Side-chain edits at a nanobody interface with a Deinococcus N-acetyltransferase

The nanobody covers a surface of the Deinococcus N-acetyltransferase formed by several strands, their adjoining loops and helical segments, one of them near the C-terminus. Structures and effects here are all computational: modelling, and no assay, decides how each mutant is judged.

Target sequence: MSDITIRNQTELKHYEAVLNGEVVAFAEYRPLEGAVMFAHTEVNESIEGKGIGSALIRQALDETRAAGKWVIPMCPFVVGFIQRHPEYVEAVNPQHRRIFGI

Starting nanobody: QVQLQESGGGLVQAGGSLRLSCAVSGSDFVVLAMGWYRQAPGKQREFVASINVVGRTDYRDSVKGRFTISRDNAKNTVYLQMNSLKPEDTAVYYCNAEVLYLENPLPVYDYWGQGTQVTVSS

Co-folded model of the target and the binder:
């Protein structure tokens, strides 16, 4: 995992994880006033089970929180991450939490 | 403005099937959850099924195994496949949507359709 680079491609509106020069996972988002909506996450099958998708989402959510913005988790991968990491529930607007099941 | 349009109701014999649809129209929103409620004459409106944006479903116990809710996020449309229908399923079926507006403060509102009649004869 130390060989992976996670970066925010703001022009493309996605976070990406790069391993050996290849994008192996990405999380698409839509910036809104006061929030970031995470709409779609893909993780390459070849790297499943290595924790790369979780590391990608962790960094994306940490940066969104540091910017003082709400997370709107519109994709199952991000919802699943928050369910496994309850400290991130605070990143989601309390009015939205019940609807996402978190 | 958000509007919900139900379709697919009608008259069917006991044991038969119907498929209800509900389309959400409008702009500058996303649909967080959709569901179906029903109301028979002289009774309170009751929950039937729901599905949220990430695909989690919930069902009233009496319809579990017979009804299946699904959604098409690209069309903002929810479906209720109703199998093995019984006379007690007779009701007006209402579509519900929990809608998030994409303007600050990002509020969530409930919207309701006008209802579609389902009649199950024995």
């Amino acid at each position: 995992m130390s060989d992976i680079t996670i970066r925010n491609q703001t022009e493309l509106k996605h976070y990406e994880a790069v391993l050996n020069g290849e994008v192996v996972a990405f999380a698409e988002y839509r910036p809104l006033e006061g929030a970031v909506m995470f709409a779609h996450t893909e993780v390459n099958e070849s790297i499943e089970g290595k924790g790369i998708g979780s590391a990608l989402i962790r960094q994306a959510l940490d940066e969104t929180r540091a910017a003082g913005k709400w997370v709107i988790p519109m994709c199952p991968f991000v919802v699943g991450f928050i369910q496994r990491h309850p400290e991130y529930v605070e990143a989601v607007n309390p009015q939205h939490r019940r609807i996402f099941g978190i | 403005q958000v509007q919900l349009q139900e379709s697919g109701g009608g008259l069917v014999q006991a044991g038969g099937s119907l498929r209800l649809s509900c389309a959400v129209s409008g702009s500058d929103f996303v649909v967080l959850a959709m569901g179906w409620y029903r109301q028979a004459p002289g009774k309170q409106r009751e929950f039937v099924a729901s599905i949220n944006v990430v695909g989690r479903t919930d069902y009233r116990d009496s319809v579990k195994g017979r009804f299946t809710i699904s959604r098409d996020n690209a069309k903002n449309t929810v479906y209720l496949q109703m199998n093995s229908l019984k006379p007690e399923d007779t009701a007006v079926y209402y579509c519900n949507a929990e809608v998030l507006y994409l303007e600050n403060p990002l509020p969530v509102y409930d919207y309701w359709g006008q209802g579609t009649q389902v009649t199950v004869s024995s």

Numbering is sequential along each chain, with no antibody scheme applied. All edits are in the nanobody, and each mutant is built on and compared with the working design, the best so far.

The first mutant combines p.Leu102Trp and p.Val108Thr in CDR3, where Leu102 rests on target Leu32 and Val108 on target Ile99. Applied to the working design, the pair strongly disfavors predicted binding. The mutant cannot be placed on the target with confidence. A bulky indole may crowd one contact, or a hydroxyl may weaken the other.

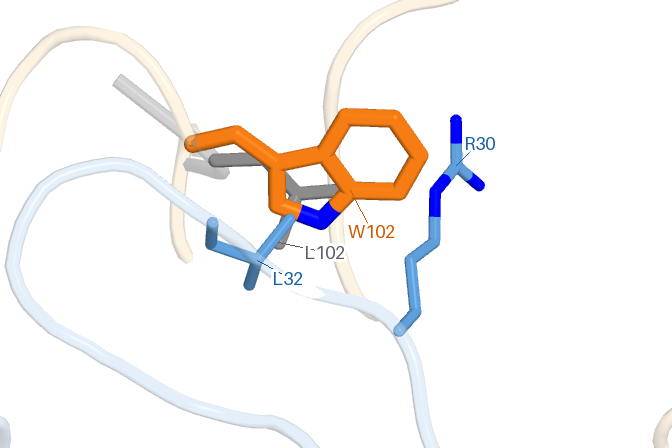
The p.Leu102Trp site with target Arg30 and Leu32, showing the old side chain in gray, the new in orange and the target in blue. The close-ups each come from a single predicted structure, whose polar contacts are dashed; the text goes by what most predictions agree on, which may be fewer bonds.

In CDR1, p.Leu32Val shortens a side chain lying against target Met74, Ile99 and Phe100, while p.Ala33Leu enlarges one that only grazes target Ile99. The modelled mutant performs far better than the working design and replaces it. Val32 keeps the same partners, and Leu33 now packs against target Ile99. In CDR3, Pro105 gains contact with target Leu32 and Ile72 and a backbone hydrogen bond to target His96, while Glu98 leaves target Ile99 and Asn104 leaves target Glu33. Redistributing nonpolar bulk may seat the loops better, though neither edit can be credited alone.

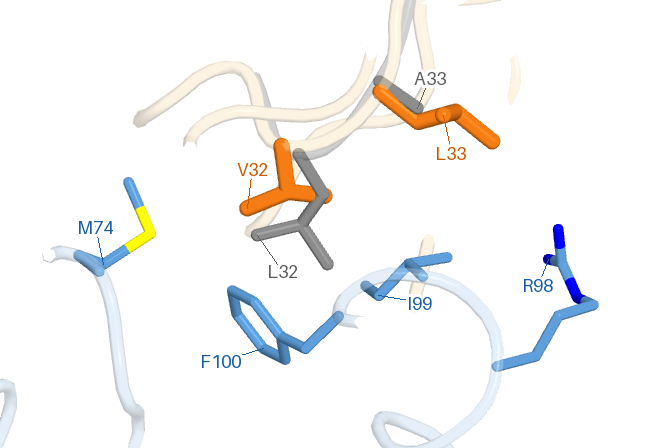
The p.Leu32Val and p.Ala33Leu sites with target Met74, Arg98, Ile99 and Phe100.

The edits p.Arg56Gly and p.Asn104Leu replace a CDR2 arginine that touches target Gly101 and hydrogen-bonds to its backbone, and a CDR3 asparagine with no steady partner. The predicted affinity trails that of the working design. Neither new residue holds a target contact, and binder Val32 loses target Phe100. The cost could come from the lost bond, glycine's flexibility or an exposed leucine.

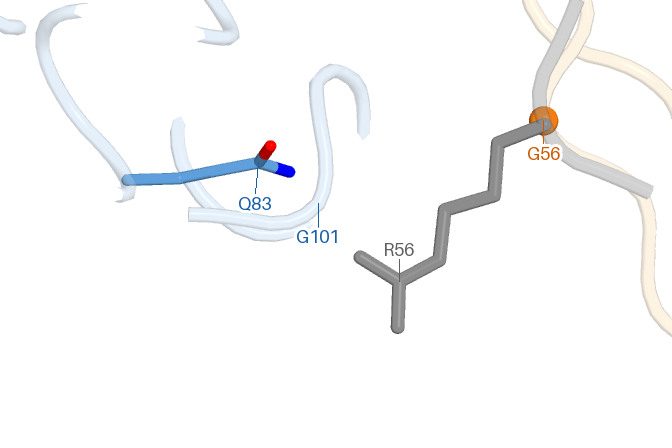
The p.Arg56Gly site with target Gln83 and Gly101.

With p.Leu102Arg, a positive charge replaces the CDR3 leucine that meets target Leu32. This edit seems to hurt predicted binding severely. Arg102 still reaches target Leu32, but its charge lies close to target Arg30, making repulsion the likely cause.

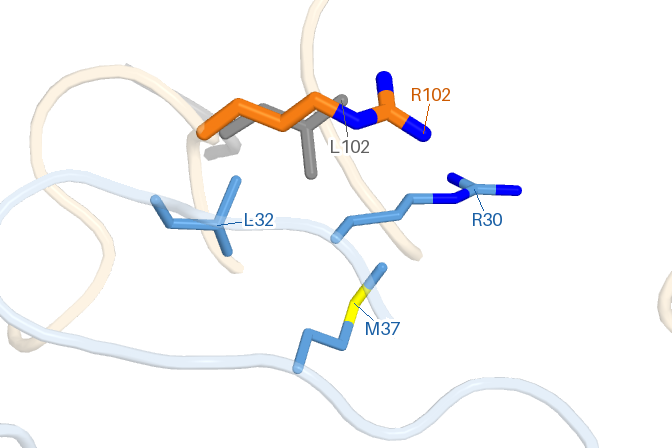
The p.Leu102Arg site with target Arg30, Leu32 and Met37.

In CDR2, p.Asn52Ser shortens a residue that hydrogen-bonds to the backbone of target Ile99. In the model, the edit disfavors binding. Ser52 has no stable contact, probably because it is too short to make the bond. CDR3 contacts also shift: Leu100 gains target Phe100 and Asn104 regains target Glu33, but Pro105 loses its packing and its backbone bond.

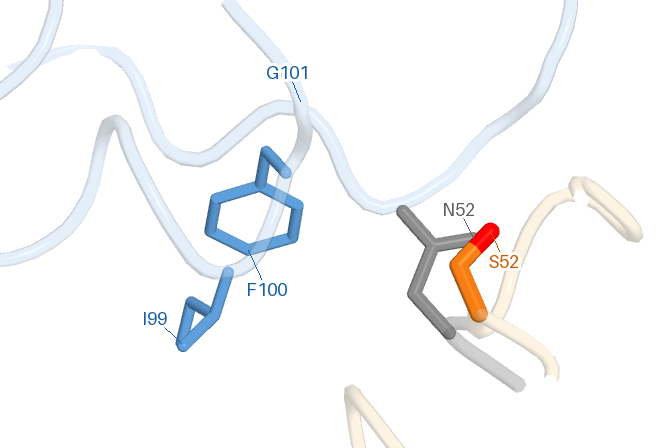
The p.Asn52Ser site with target Ile99, Phe100 and Gly101.

Two CDR3 edits, p.Leu100Gln and p.Glu103Tyr, alter a leucine set against target Ile72 and His96 and a glutamate that just brushes target Glu33. This mutant is predicted to perform far worse than the working design, and no reliable binding arrangement emerges. A polar amide in a nonpolar contact is a plausible cause, though this pair alone cannot establish it.

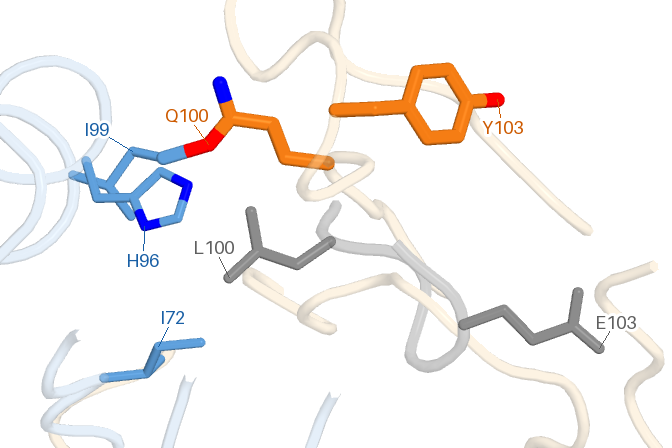
The p.Leu100Gln and p.Glu103Tyr sites with target Ile72, His96 and Ile99.

At the same positions, p.Leu100Phe and p.Glu103Met replace the leucine on target Ile72 and His96 and the glutamate skirting target Glu33. The computed affinity falls below that of the working design. Phe100 of the binder keeps target Ile72 and exchanges His96 for Met37 and Met74, while Met103 remains peripheral. The ring may fit less well than leucine despite its new partners, but its effect is not isolated.

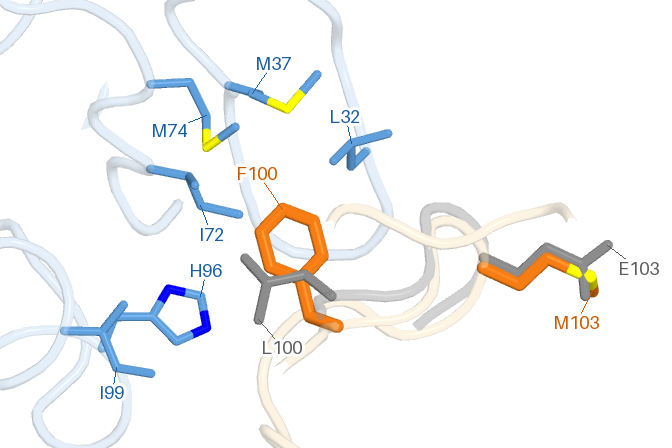
The p.Leu100Phe and p.Glu103Met sites with target Leu32, Met37, Ile72, Met74, His96 and Ile99.

The next mutant pairs p.Val31Asp, at a CDR1 position without a steady contact, with p.Leu102Ser, at the CDR3 contact with target Leu32. Together they appear to hurt predicted binding badly, leaving the nanobody's placement uncertain. Serine offers little nonpolar surface to a leucine partner, and the added charge in CDR1 may also contribute.

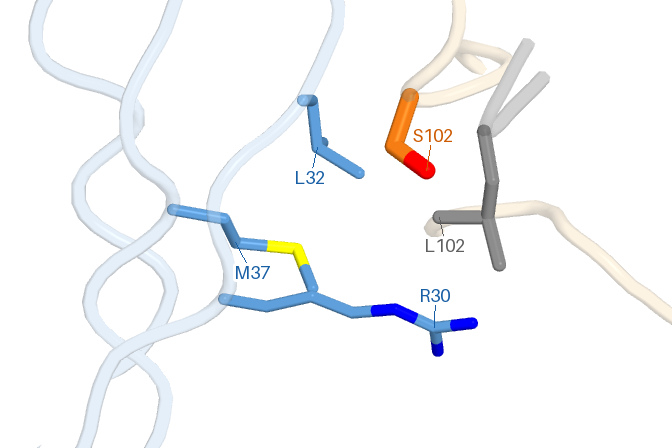
The p.Leu102Ser site, laid onto the earlier design's pose, with target Arg30, Leu32 and Met37.

The edit p.Val32Leu restores the original CDR1 residue where valine contacts target Met74, Ile99 and Phe100, and p.Asn104Glu puts a charge on an unengaged CDR3 position. The combination strongly disfavors modelled binding and yields no dependable complex. Leucine was accommodated in the starting nanobody, so it may now crowd the neighboring Leu33. Alternatively, Glu104 may be repelled by target Glu33.

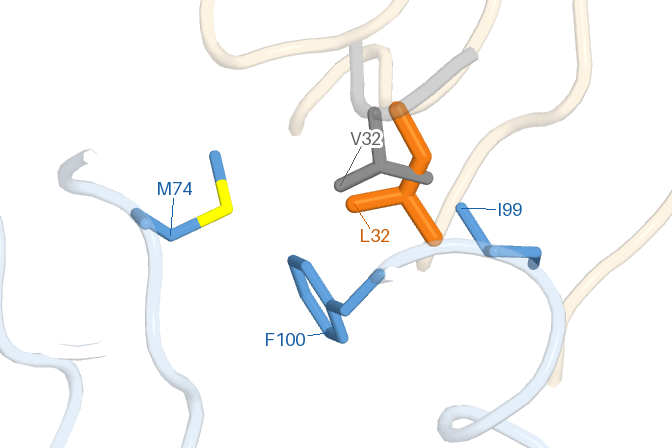
The p.Val32Leu site with target Met74, Ile99 and Phe100.

In CDR3, p.Val108Ile extends the side chain that rests on target Ile99. The mutant is expected to perform on par with the working design, which is retained. Ile108 contacts target His96 instead, while binder Val32 loses target Phe100 and binder Leu100 loses target His96. The larger side chain apparently rearranges packing without a net gain.

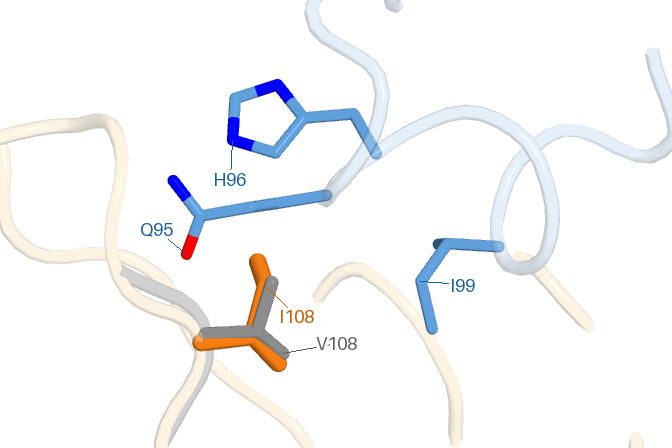
The p.Val108Ile site with target Gln95, His96 and Ile99.

The same extension in CDR2, p.Val54Ile, affects a residue packed against target Cys75, Pro76 and Val79. Its predicted affinity roughly equals that of the working design, and the edit is not kept. Ile54 has the same partners, although binder Val32 loses target Phe100. This patch seems to accept either branched side chain.

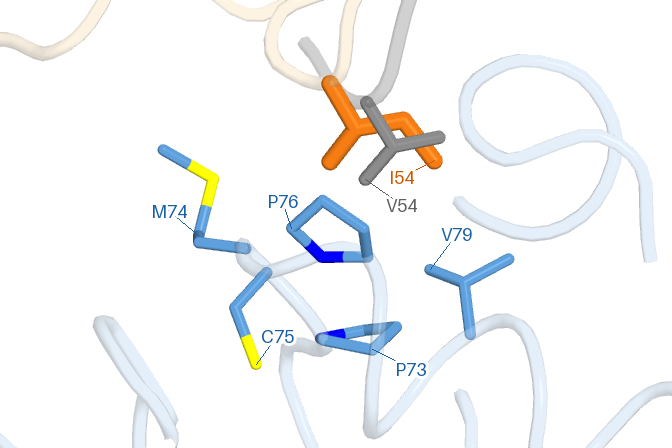
The p.Val54Ile site with target Pro73, Met74, Cys75, Pro76 and Val79.

On its own, p.Glu103Tyr replaces the CDR3 glutamate that grazes target Glu33. It seems binding-neutral in the model and is not carried forward. Tyr103 is equally marginal to the interface. This tolerance points to p.Leu100Gln as the likely source of the large loss when the two were combined.

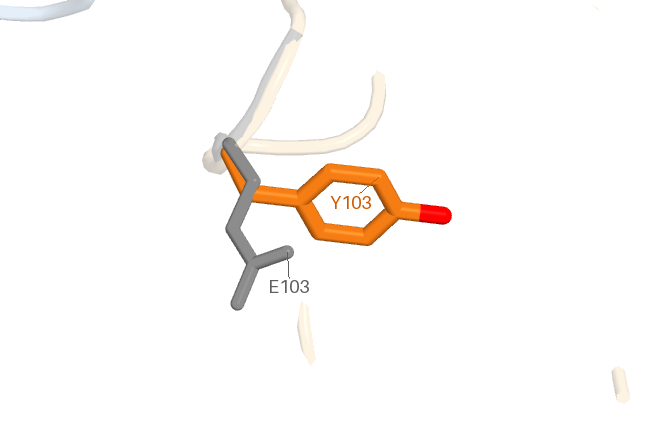
The p.Glu103Tyr site, with no target residue close enough to be drawn.

The edits p.Leu33Arg in CDR1 and p.Leu102Val in CDR3 replace leucines that contact target Ile99 and Leu32, respectively. The pair is predicted to disfavor binding heavily, and the model settles on no trustworthy arrangement. Arginine brings charge to a nonpolar contact near target Arg98, and valine may be too short for its partner. Either could be responsible.

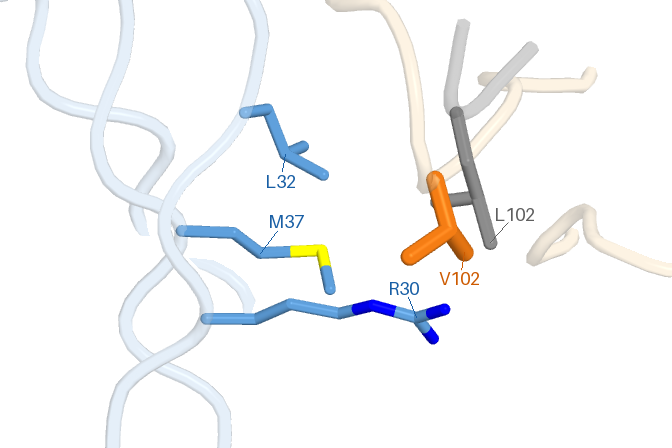
The p.Leu102Val site, laid onto the earlier design's pose, with target Arg30, Leu32 and Met37.

With p.Val108Asn, an amide takes the place of the CDR3 valine on target Ile99. The modelled mutant performs worse than the working design. Asn108 still touches Ile99, so the likely difference is chemical: an isoleucine side chain offers the amide no hydrogen bonds to replace those it makes with water.

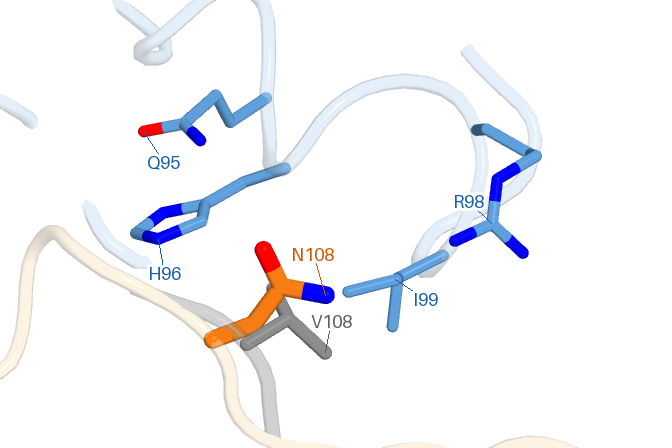
The p.Val108Asn site with target Gln95, His96, Arg98 and Ile99.

The edit p.Leu102Ile changes only the branching of the CDR3 residue that meets target Leu32. Its computed affinity trails that of the working design. Ile102 lies against target Arg30 instead of Leu32, and binder Val32 loses target Phe100. Since size and hydrophobicity hardly change, the shape of leucine appears to matter here.

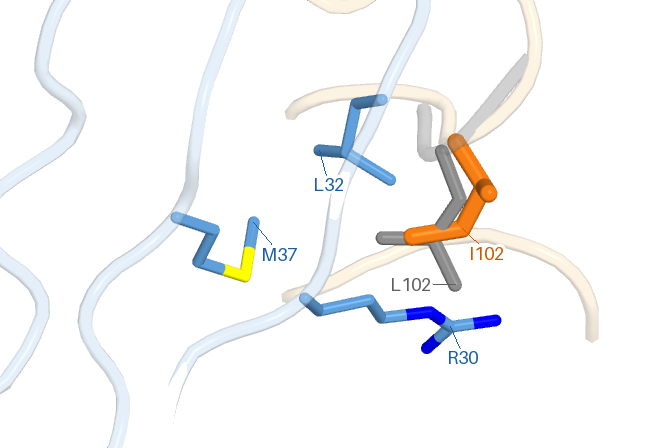
The p.Leu102Ile site with target Arg30, Leu32 and Met37.

Another mutant joins p.Thr57Ile, at a CDR2 position lacking steady contacts, with p.Leu106His in CDR3, where leucine packs against target Trp70 and Asn93 and makes a backbone hydrogen bond to target His96. The pair seems to help predicted binding, and this mutant becomes the working design. His106 keeps Trp70 and the backbone bond, leaves Asn93, meets target Gly34 and hydrogen-bonds to the backbone of target Glu33. Ile57 remains unengaged. The new bond is an attractive explanation, but an indirect effect of Ile57 cannot be excluded.

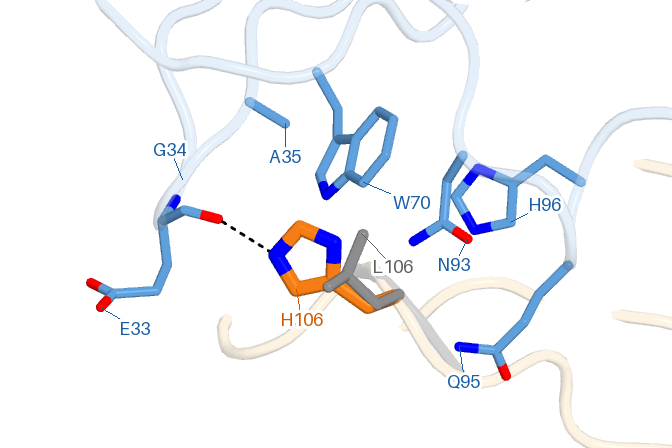
The p.Leu106His site with target Glu33, Gly34, Ala35, Trp70, Asn93, Gln95 and His96.

In CDR2, p.Arg56Ser shortens the arginine, which in the current working design only skims target Gly101. The edit favors predicted binding and is kept. Ser56 holds no steady contact. Elsewhere, binder Leu33 and Glu98 pick up contact with target Ile99 and binder Leu100 with target Phe100, while binder Val32 loses target Met74 and His106 loses target Trp70. The local contacts do not explain the gain. The earlier glycine mutant carried a second edit and removed an arginine that was still hydrogen-bonded, so the two results need not conflict.

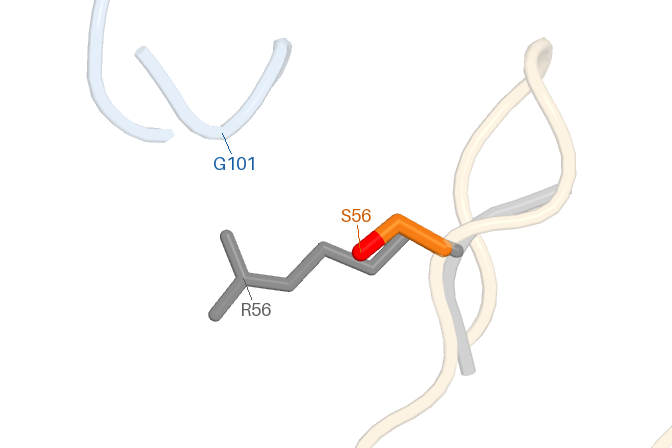
The p.Arg56Ser site with target Gly101.

The best design overall carries p.Leu32Val, p.Ala33Leu, p.Arg56Ser, p.Thr57Ile and p.Leu106His. It is predicted to bind far better than the starting nanobody, with a confidently modelled interface.

Final nanobody: QVQLQESGGGLVQAGGSLRLSCAVSGSDFVVVLMGWYRQAPGKQREFVASINVVGSIDYRDSVKGRFTISRDNAKNTVYLQMNSLKPEDTAVYYCNAEVLYLENPHPVYDYWGQGTQVTVSS

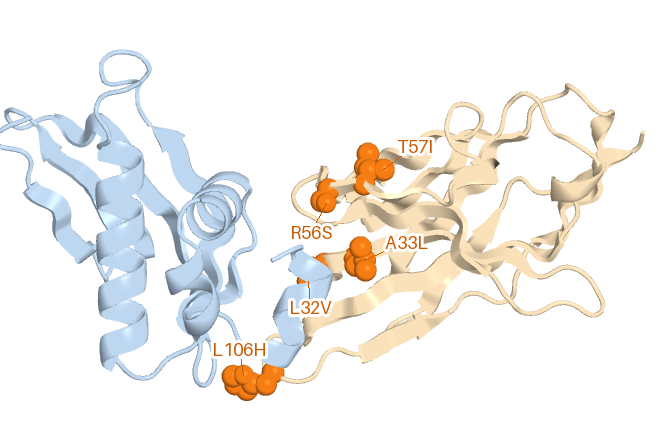
The whole final complex, with the target pale blue, the binder pale orange and side chains that differ from the start as orange spheres.

The predictions favor close nonpolar packing around target Ile99 and Phe100, supplied by binder Val32, Leu33, Val53, Leu100 and Val108. Binder Val30 covers target Met37 and Met74, and valine or isoleucine at binder position 54 covers target Cys75, Pro76 and Val79. Target Leu32 is best served by leucine at binder position 102, with binder Pro105 alongside, also touching target Ile72.

The favored polar contacts are mostly to the target backbone: binder Asn52 bonds to Ile99 and binder His106 to Glu33. Binder Pro105 and His106 also make backbone bonds with target His96, and binder Glu98 forms a salt bridge with target Arg98. At the binder's periphery, position 103 tolerates tyrosine, and serine is preferred to a loosely engaged arginine at 56.

The predictions argue against positive charge or altered branching at binder position 102, shortening Asn52, and an amide at 108 or, less directly, at 100. Extra bulk brings no predicted gain at 54 or 108, so the target appears to reward side chains that fit its surface over those that are simply larger.